# Supplementary Note: Residue replacements in a nanobody directed at an HNH/ENDO VII nuclease domain

The site considered here posed a mixed chemical problem. A small greasy patch on exposed strands lay beside threonines and a glutamine, and several acidic side chains and a few lysines surrounded it. A binder had to bury nonpolar surface there while also satisfying charged and polar groups close by. The target was a bacterial nuclease of the HNH/ENDO VII superfamily with a conserved WHH motif, and the binder was a nanobody. Every structure and every binding effect described below was computed; none was measured in the laboratory.

Target sequence: MRIYGYVFNSNSLVDIFGLMADFPTNVDFTGSPDLFPVTGNQKNIVEIVMTGDRDADFTRAYKEAGISKSEMKGKGYTWHHVHDFDSTTGKTTMQLVTTSPHEAKGSASQFAEHLKVEYDTFEAKMKAYEQGWRKEPKKIKCK

Starting nanobody sequence: QVQLQESGGGLVQPGGSLRLSCAASGTTVSKSYLGWYRQAPGKERELVASITTRGSTKYAESVEGRFTISRDNVKNTLYLQMNSLKPEDTAMYYCRDLFSQSWGQGTQVTVSS

The two are predicted to dock like this:
């Protein structure tokens, strides 16, 4: 049995009861057997420019990795945002790993704190667009 | 093309120190995700230390507190400072650029009395 996601970067380690304020910030799967076992020219560790949206980030990561996103559906893998967000370039490292029940603060949290938005919102996507990191997001017309 | 060349290996007594170097070309170490790996006889290659583009470091438990990964942006070189060496640190040591997946050719470290 593997234990994921526990690398201490603060004095706090929180449980799963939903009262948690802090998650580990230095989770890094480099060298881990939990990385997707790549073949050929595929990659399981890549760099992307962040978009403010996890689904768009995963699409960019799959493209950089040379891995079909649709073929990975249901295989129990996800992309981990390493805690290495570069606020000047919008870049972060992504690692394709087995899905973990444990949460960790990564570059999405760094993005959110730096730009004063919540990740996966229209506001986050607009902030990424203003930085030049993505195309203008579609505006939802509520009627 | 990323090219990596290790140096600085050798024979050292237990408790001794070595500094490994990895000269890079075709990439800039300050903007690279880099690591040191080692392979002992009969074992698989394992991560020893890594450094992210932002300078965050990770160490194998067996070397933490004894080894230090660093880089010199002027010389475009990755380093591994190895202190308090033990016989179990005996291995071929490789540097790697994790984004390009390029490997160096390796440098031998032998810790023996």
């Amino acid at each position: 049995m593997r234990i994921y996601g526990y690398v201490f970067n603060s004095n706090s380690l929180v449980d799963i009861f939903g009262l948690m304020a802090d998650f580990p910030t230095n989770v890094d799967f480099t060298g881990s057997p939990d990385l997707f076992p790549v073949t050929g020219n595929q990659k399981n560790i890549v760099e992307i420019v962040m978009t403010g949206d996890r689904d768009a980030d995963f699409t960019r990561a799959y493209k950089e990795a040379g891995i079909s996103k649709s073929e990975m559906k249901g295989k129990g893998y996800t992309w981990h945002h390493v805690h290495d967000f570069d606020s000047t370039t919008g870049k972060t490292t992504m690692q394709l790993v087995t899905t973990s029940p444990h949460e960790a603060k990564g570059s999405a949290s760094q993005f959110a704190e730096h730009l004063k938005v919540e990740y996966d919102t229209f506001e986050a996507k607009m902030k990424a667009y203003e930085q030049g990191w993505r195309k203008e997001p579609k505006k939802i017309k509520c009627k | 093309q990323v090219q990596l060349q290790e140096s600085g290996g050798g024979l050292v007594q237990p408790g001794g120190s070595l500094r490994l170097s990895c000269a890079a070309s075709g990439t800039t170490v300050s903007k690279s995700y880099l690591g040191w790996y080692r392979q002992a006889p009969g074992k698989e290659r394992e991560l020893v230390a890594s450094i992210t583009t932002r300078g965050s470091t990770k160490y194998a438990e067996s070397v933490e507190g004894r080894f230090t990964i660093s880089r010199d942006n002027v010389k475009n070189t990755l380093y591994l400072q190895m202190n308090s060496l033990k016989p179990e640190d005996t291995a071929m040591y490789y540097c790697r650029d994790l984004f390009s997946q390029s490997w160096g050719q390796g440098t031998q470290v032998t810790v023996s009395s």

Residues are numbered sequentially along each chain, not by an antibody scheme. On the target, Ile45 and Val46 formed the greasy patch, with Asp28, Glu47, Asp84 and Asp86 as the nearby acids. In the starting nanobody, Tyr33 (CDR1), Arg54 and Lys58 (CDR2), and Leu98, Phe99 and Gln101 (CDR3) faced this surface, along with framework Leu47. Each mutant was compared with the template, the best design up to that point.

## 1. Y33E

Binder Tyr33, in CDR1, hydrogen-bonded to target Asp28, Thr30 and Gln95 and lay against Thr93. The replacement put a glutamate there. The mutant was predicted to bind much more weakly, and the template was kept. The model gave no reliable placement for Glu33. A likely reason is that a negative charge was poorly suited to a position beside Asp28.

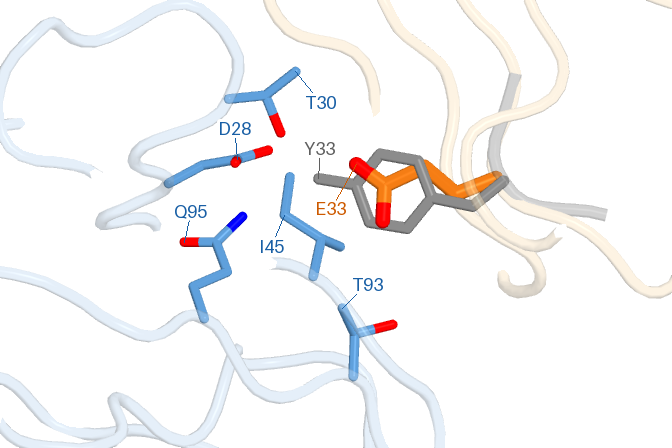
Close-up of Y33E laid onto the earlier design's pose, with the old side chain in gray, the new one in orange and target residues, including Asp28, Thr30 and Gln95, in blue. These views use one predicted model apiece and draw its polar contacts as dashes; the discussion ignores those that don't recur across predictions.

## 2. R54P

Arg54, in CDR2, rested against target Asp84. Proline removed both its length and its positive charge. This replacement was predicted to be severely damaging, so Arg54 stayed in the template. Pro54 could not be placed with confidence. The loss of a positive charge next to an acidic residue probably contributed.

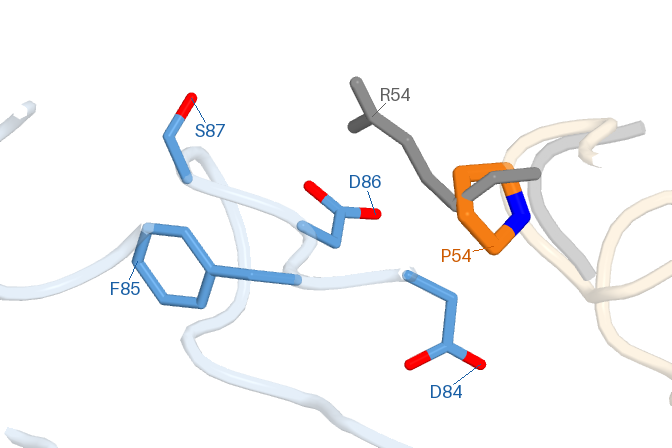
Close-up of R54P near target residues Asp84, Phe85 and Asp86.

## 3. T53P

Next to Arg54, binder Thr53 only brushed target Glu47 and Asp84. It too was replaced by proline. The mutant was predicted to bind more tightly than the template, and T53P was carried forward. Pro53 itself made only glancing contact, now with Thr93 as well as the two acids, while neighboring Thr52 came to rest against Asp84. These small changes do not fully explain the gain.

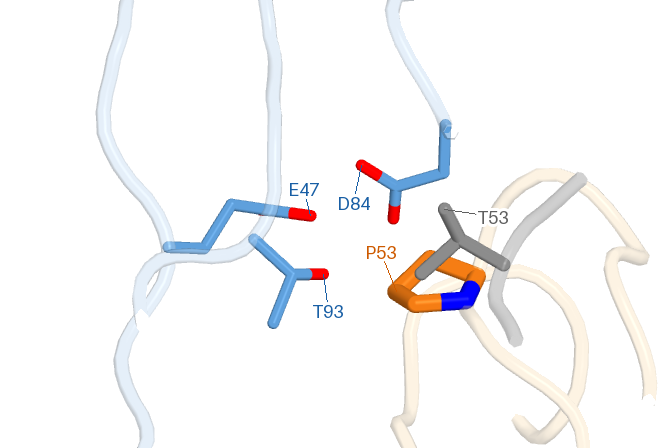
Close-up of T53P with target residues Glu47, Asp84 and Thr93.

## 4. S56K

Ser56, also in CDR2, used its side chain to hydrogen-bond to the backbone of target His83. The replacement was a lysine, which is longer and positively charged. It was predicted to be advantageous and became part of the template. Lys56 hydrogen-bonded to the backbone of Thr25 and to His83, and also lay against His83. The longer side chain probably allowed this wider reach.

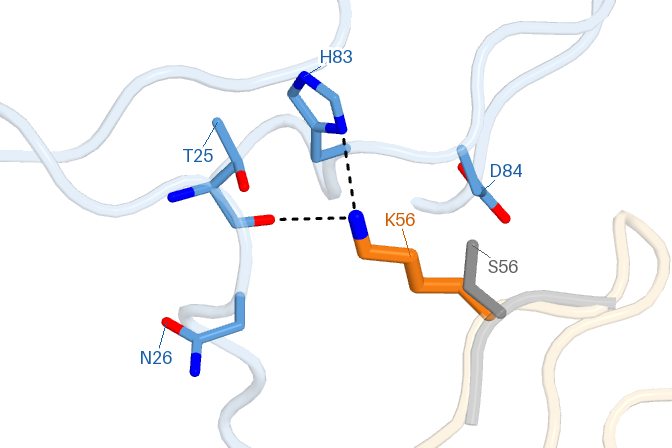
Close-up of S56K with target residues Thr25, His83 and Asp84.

## 5. F99Y

Phe99, in CDR3, covered target Ile45, Val46 and Glu47, and its backbone hydrogen-bonded to Lys43. Tyrosine kept the aromatic ring and added a hydroxyl. The replacement was predicted to be tolerated, with binding about equal to the template's, and Phe99 was retained. Tyr99 kept the earlier contacts and gained hydrogen bonds to Glu47 and Thr93. Elsewhere, Thr52 lost its hydrogen bond to Asp84, and Arg54 lost its contact with Thr92 and its hydrogen bond to Thr93. The gains and losses may have offset each other.

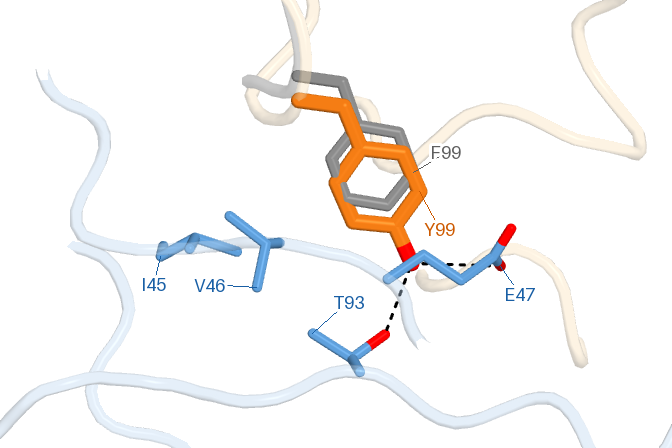
Close-up of F99Y with target residues Ile45, Val46, Glu47 and Thr93.

## 6. F99G

The same Phe99, still covering Ile45, Val46 and Glu47, was next replaced by glycine, which has no side chain beyond a hydrogen. The mutant was predicted to bind far more weakly than the template, which did not change. No dependable pose emerged for Gly99. The likeliest reason is the loss of the aromatic ring that had covered the greasy patch.

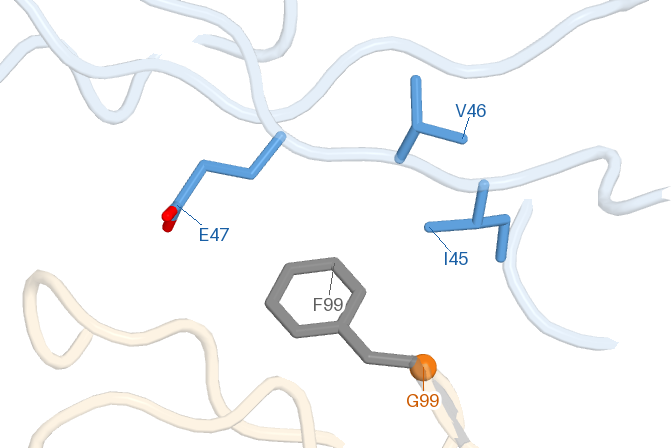
Close-up of F99G laid onto the earlier design's pose, with target residues Ile45, Val46 and Glu47.

## 7. Y33F/Q101L

Two residues changed together. Tyr33 still hydrogen-bonded to target Asp28, Thr30 and Gln95 and packed against Ile45 and Thr93, whereas Gln101, in CDR3, made only light contact with Val38, Gln42 and Lys43. Phenylalanine and leucine, respectively, took their places. The double mutant was predicted to bind more tightly, and both replacements entered the template. Phe33 gave up the hydrogen bonds but lay against Thr30, Ile45 and Thr93; Leu101 still only grazed Val38 and Gln42; and Arg54 gained contact with Glu47. Less polar side chains may have suited this part of the surface, but the benefit cannot be divided between the two.

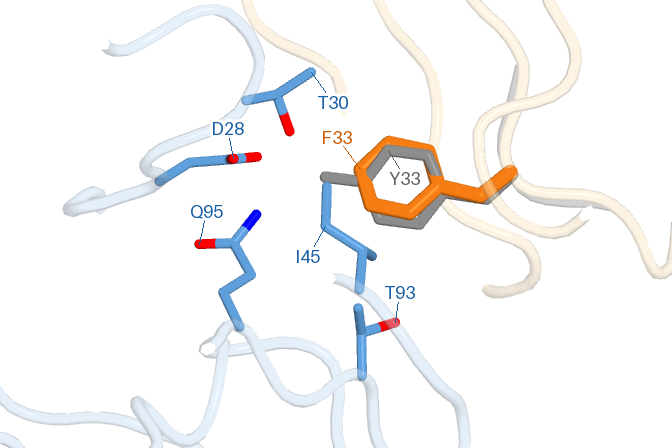
Close-up of Y33F with target residues Thr30, Ile45, Thr93 and Gln95.

## 8. R54K/K56D

By now Arg54 touched Glu47, Asp84, Asp86, Lys91 and Thr92, formed salt bridges with Glu47 and Asp84, and hydrogen-bonded to Thr93 and the backbone of Asp84. Lys56 held His83 and the backbone of Thr25. The replacements were lysine at 54 and aspartate at 56. Together they were predicted to be severely damaging, and neither was adopted. Neither new side chain had a trustworthy position. Adding a negative charge to an acidic neighborhood was probably unfavorable, though the share due to R54K remains unknown.

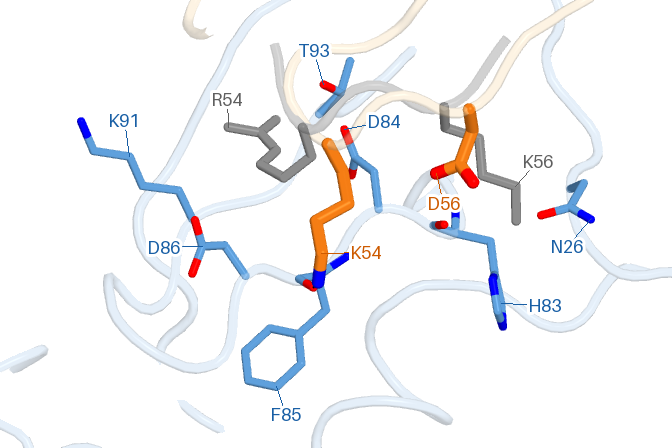
Close-up of R54K and K56D with target residues His83, Asp84, Asp86 and Thr93.

## 9. F33L

Phe33 lay against target Thr30, Ile45 and Thr93. Leucine kept the position nonpolar but removed the aromatic ring. The mutant was predicted to bind much more weakly, and Phe33 remained. The model offered no convincing placement for Leu33. Since both residues are greasy, the loss of the larger, flat ring is the more plausible cause.

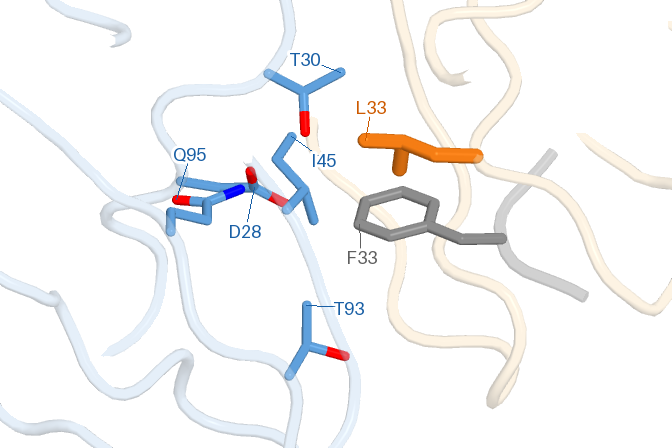
Close-up of F33L with target residues Thr30, Ile45 and Thr93.

## 10. K58F/L98V

Lys58, in CDR2, hydrogen-bonded to the backbone of target Asp28 and Thr30 and packed against Asp28; Leu98, in CDR3, rested on Thr30. They were replaced by phenylalanine and valine. The double mutant was predicted to bind more weakly than the template, which was kept. Phe58 covered Asn26, Val27, Asp28 and Val82, while Val98 moved to Ile45. Ser50 gained a hydrogen bond to Asp28, and Lys56 gained contact with Asp84. These additions evidently did not compensate, perhaps because Phe58 could not replace the lysine's hydrogen bonds, but the effect of L98V was not isolated.

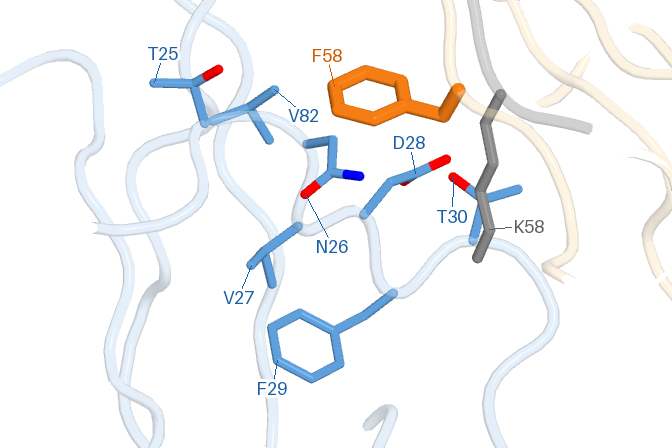
Close-up of K58F with target residues Asn26, Val27, Asp28 and Val82.

## 11. F99Y

F99Y was tried again, now in a template carrying Phe33 and Leu101. Phe99 still covered Ile45, Val46 and Glu47, with its backbone bonded to Lys43. This time the replacement was predicted to be severely damaging, and Phe99 stayed. No reliable pose was found for Tyr99. The contacts do not show why the same added hydroxyl had been tolerated earlier; its effect seems to depend on the surrounding residues.

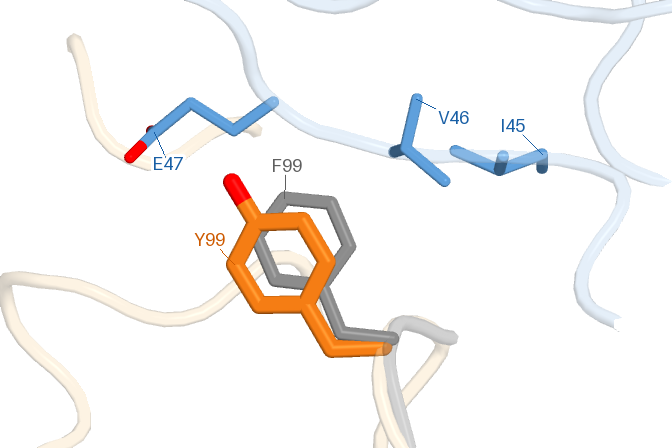
Close-up of F99Y laid onto the earlier design's pose, with target residues Ile45, Val46 and Glu47.

## 12. L101I

Leu101 made light contact with target Val38 and Gln42. Isoleucine is equally nonpolar and similar in size, but branches differently. The mutant was predicted to bind more weakly, and Leu101 was kept. Ile101 merely grazed Asn41. Side-chain shape may have mattered here, although such slight contacts explain little.

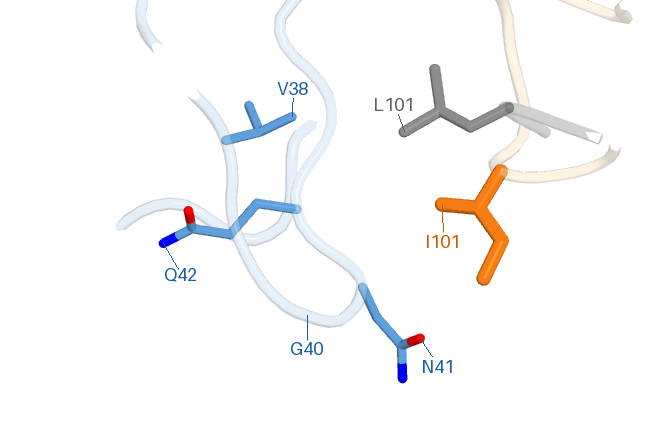
Close-up of L101I with target residues Val38, Asn41 and Gln42.

## 13. T52F

Thr52, in CDR2, hydrogen-bonded to target Asp84 and packed against it. Phenylalanine made the position much larger and removed the hydroxyl. The replacement was predicted to be severely damaging and was not adopted. Phe52 packed on Asp28, Val82 and Thr93, and Lys58 gained a hydrogen bond to the backbone of Asn26, but Arg54 lost its packing on Glu47, Asp84 and Thr92. The bulky ring probably disturbed the arginine's setting.

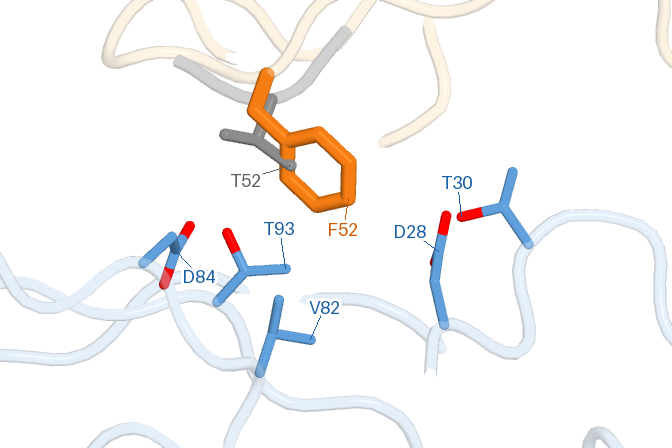
Close-up of T52F with target residues Asp28, Val82, Asp84 and Thr93.

## 14. S50M/L101F

Ser50, in CDR2, lightly touched target Asp28 and Thr30, and Leu101 did the same with Val38 and Gln42. Methionine and phenylalanine, both larger, replaced them. The pair was predicted to bind much more weakly, leaving the template unchanged. Neither new side chain was placed with confidence. The added bulk may have been hard to accommodate, but the two effects cannot be separated.

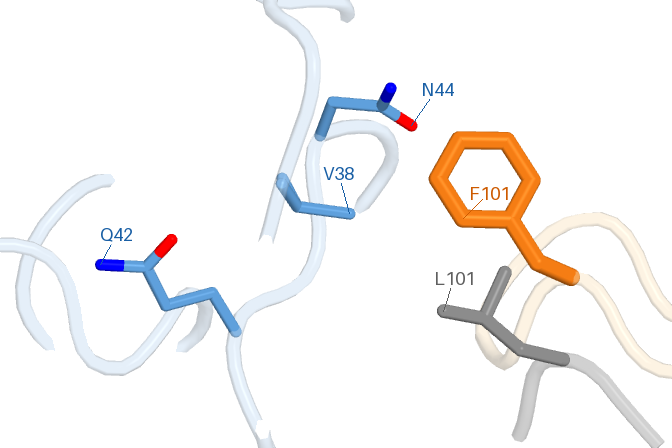
Close-up of L101F with target residues Val38, Gln42 and Asn44.

## 15. K58R

Lys58 again held the backbone of target Asp28 and Thr30 and packed against Asp28. Arginine preserved the positive charge in a larger side chain. The mutant was nevertheless predicted to bind much more weakly, and Lys58 remained. Arg58 still lay against Asp28, but its hydrogen bond went to the backbone of Asn26 instead. Positive charge alone therefore appears insufficient at this position.

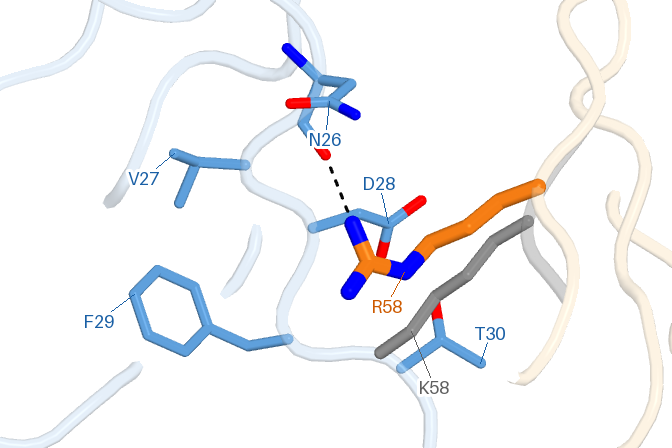
Close-up of K58R with target residues Asn26, Asp28 and Thr30.

## Final design and what this target wants

The best design carried T53P, S56K, Y33F and Q101L. It was predicted to bind far more tightly than the starting nanobody, with a confidently modelled interface.

Final nanobody sequence: QVQLQESGGGLVQPGGSLRLSCAASGTTVSKSFLGWYRQAPGKERELVASITPRGKTKYAESVEGRFTISRDNVKNTLYLQMNSLKPEDTAMYYCRDLFSLSWGQGTQVTVSS

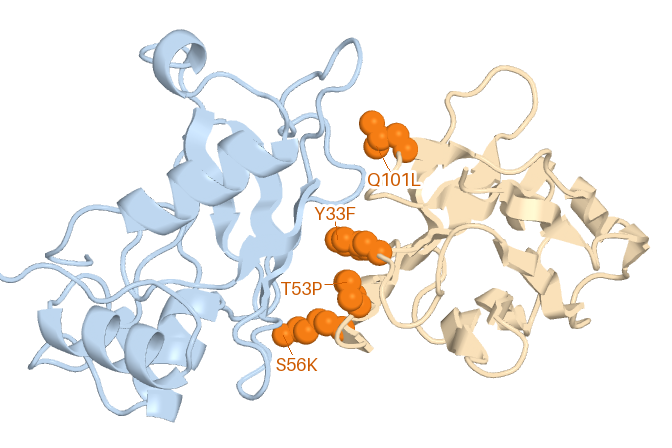
The whole final complex, with the target in pale blue, the binder in pale orange and the side chains that differ from the start shown as orange spheres.

The predictions favor an aromatic, uncharged side chain at position 33, against Thr30, Ile45 and Thr93: glutamate and leucine were both damaging, and phenylalanine was advantageous alongside Q101L. Position 99 also needs an aromatic ring over Ile45 and Val46. Phenylalanine is the safer choice, because tyrosine was tolerated in one template and damaging in another.

CDR2 supplies the polar half of the interface. Arg54 is best kept among Glu47, Asp84 and Asp86; proline failed there, while lysine was tested only together with K56D. Lysine is favored at 56, near His83, and at 58, where both phenylalanine (paired with L98V) and arginine did worse. Thr52 should stay small, and proline suits position 53, though the contacts only partly show why. At 101, leucine is preferred to isoleucine, and probably to phenylalanine, which was tested only with S50M.

The main things to avoid are negative charge facing the target's acids, loss of the aromatic rings over the greasy patch, and bulk that disturbs Arg54.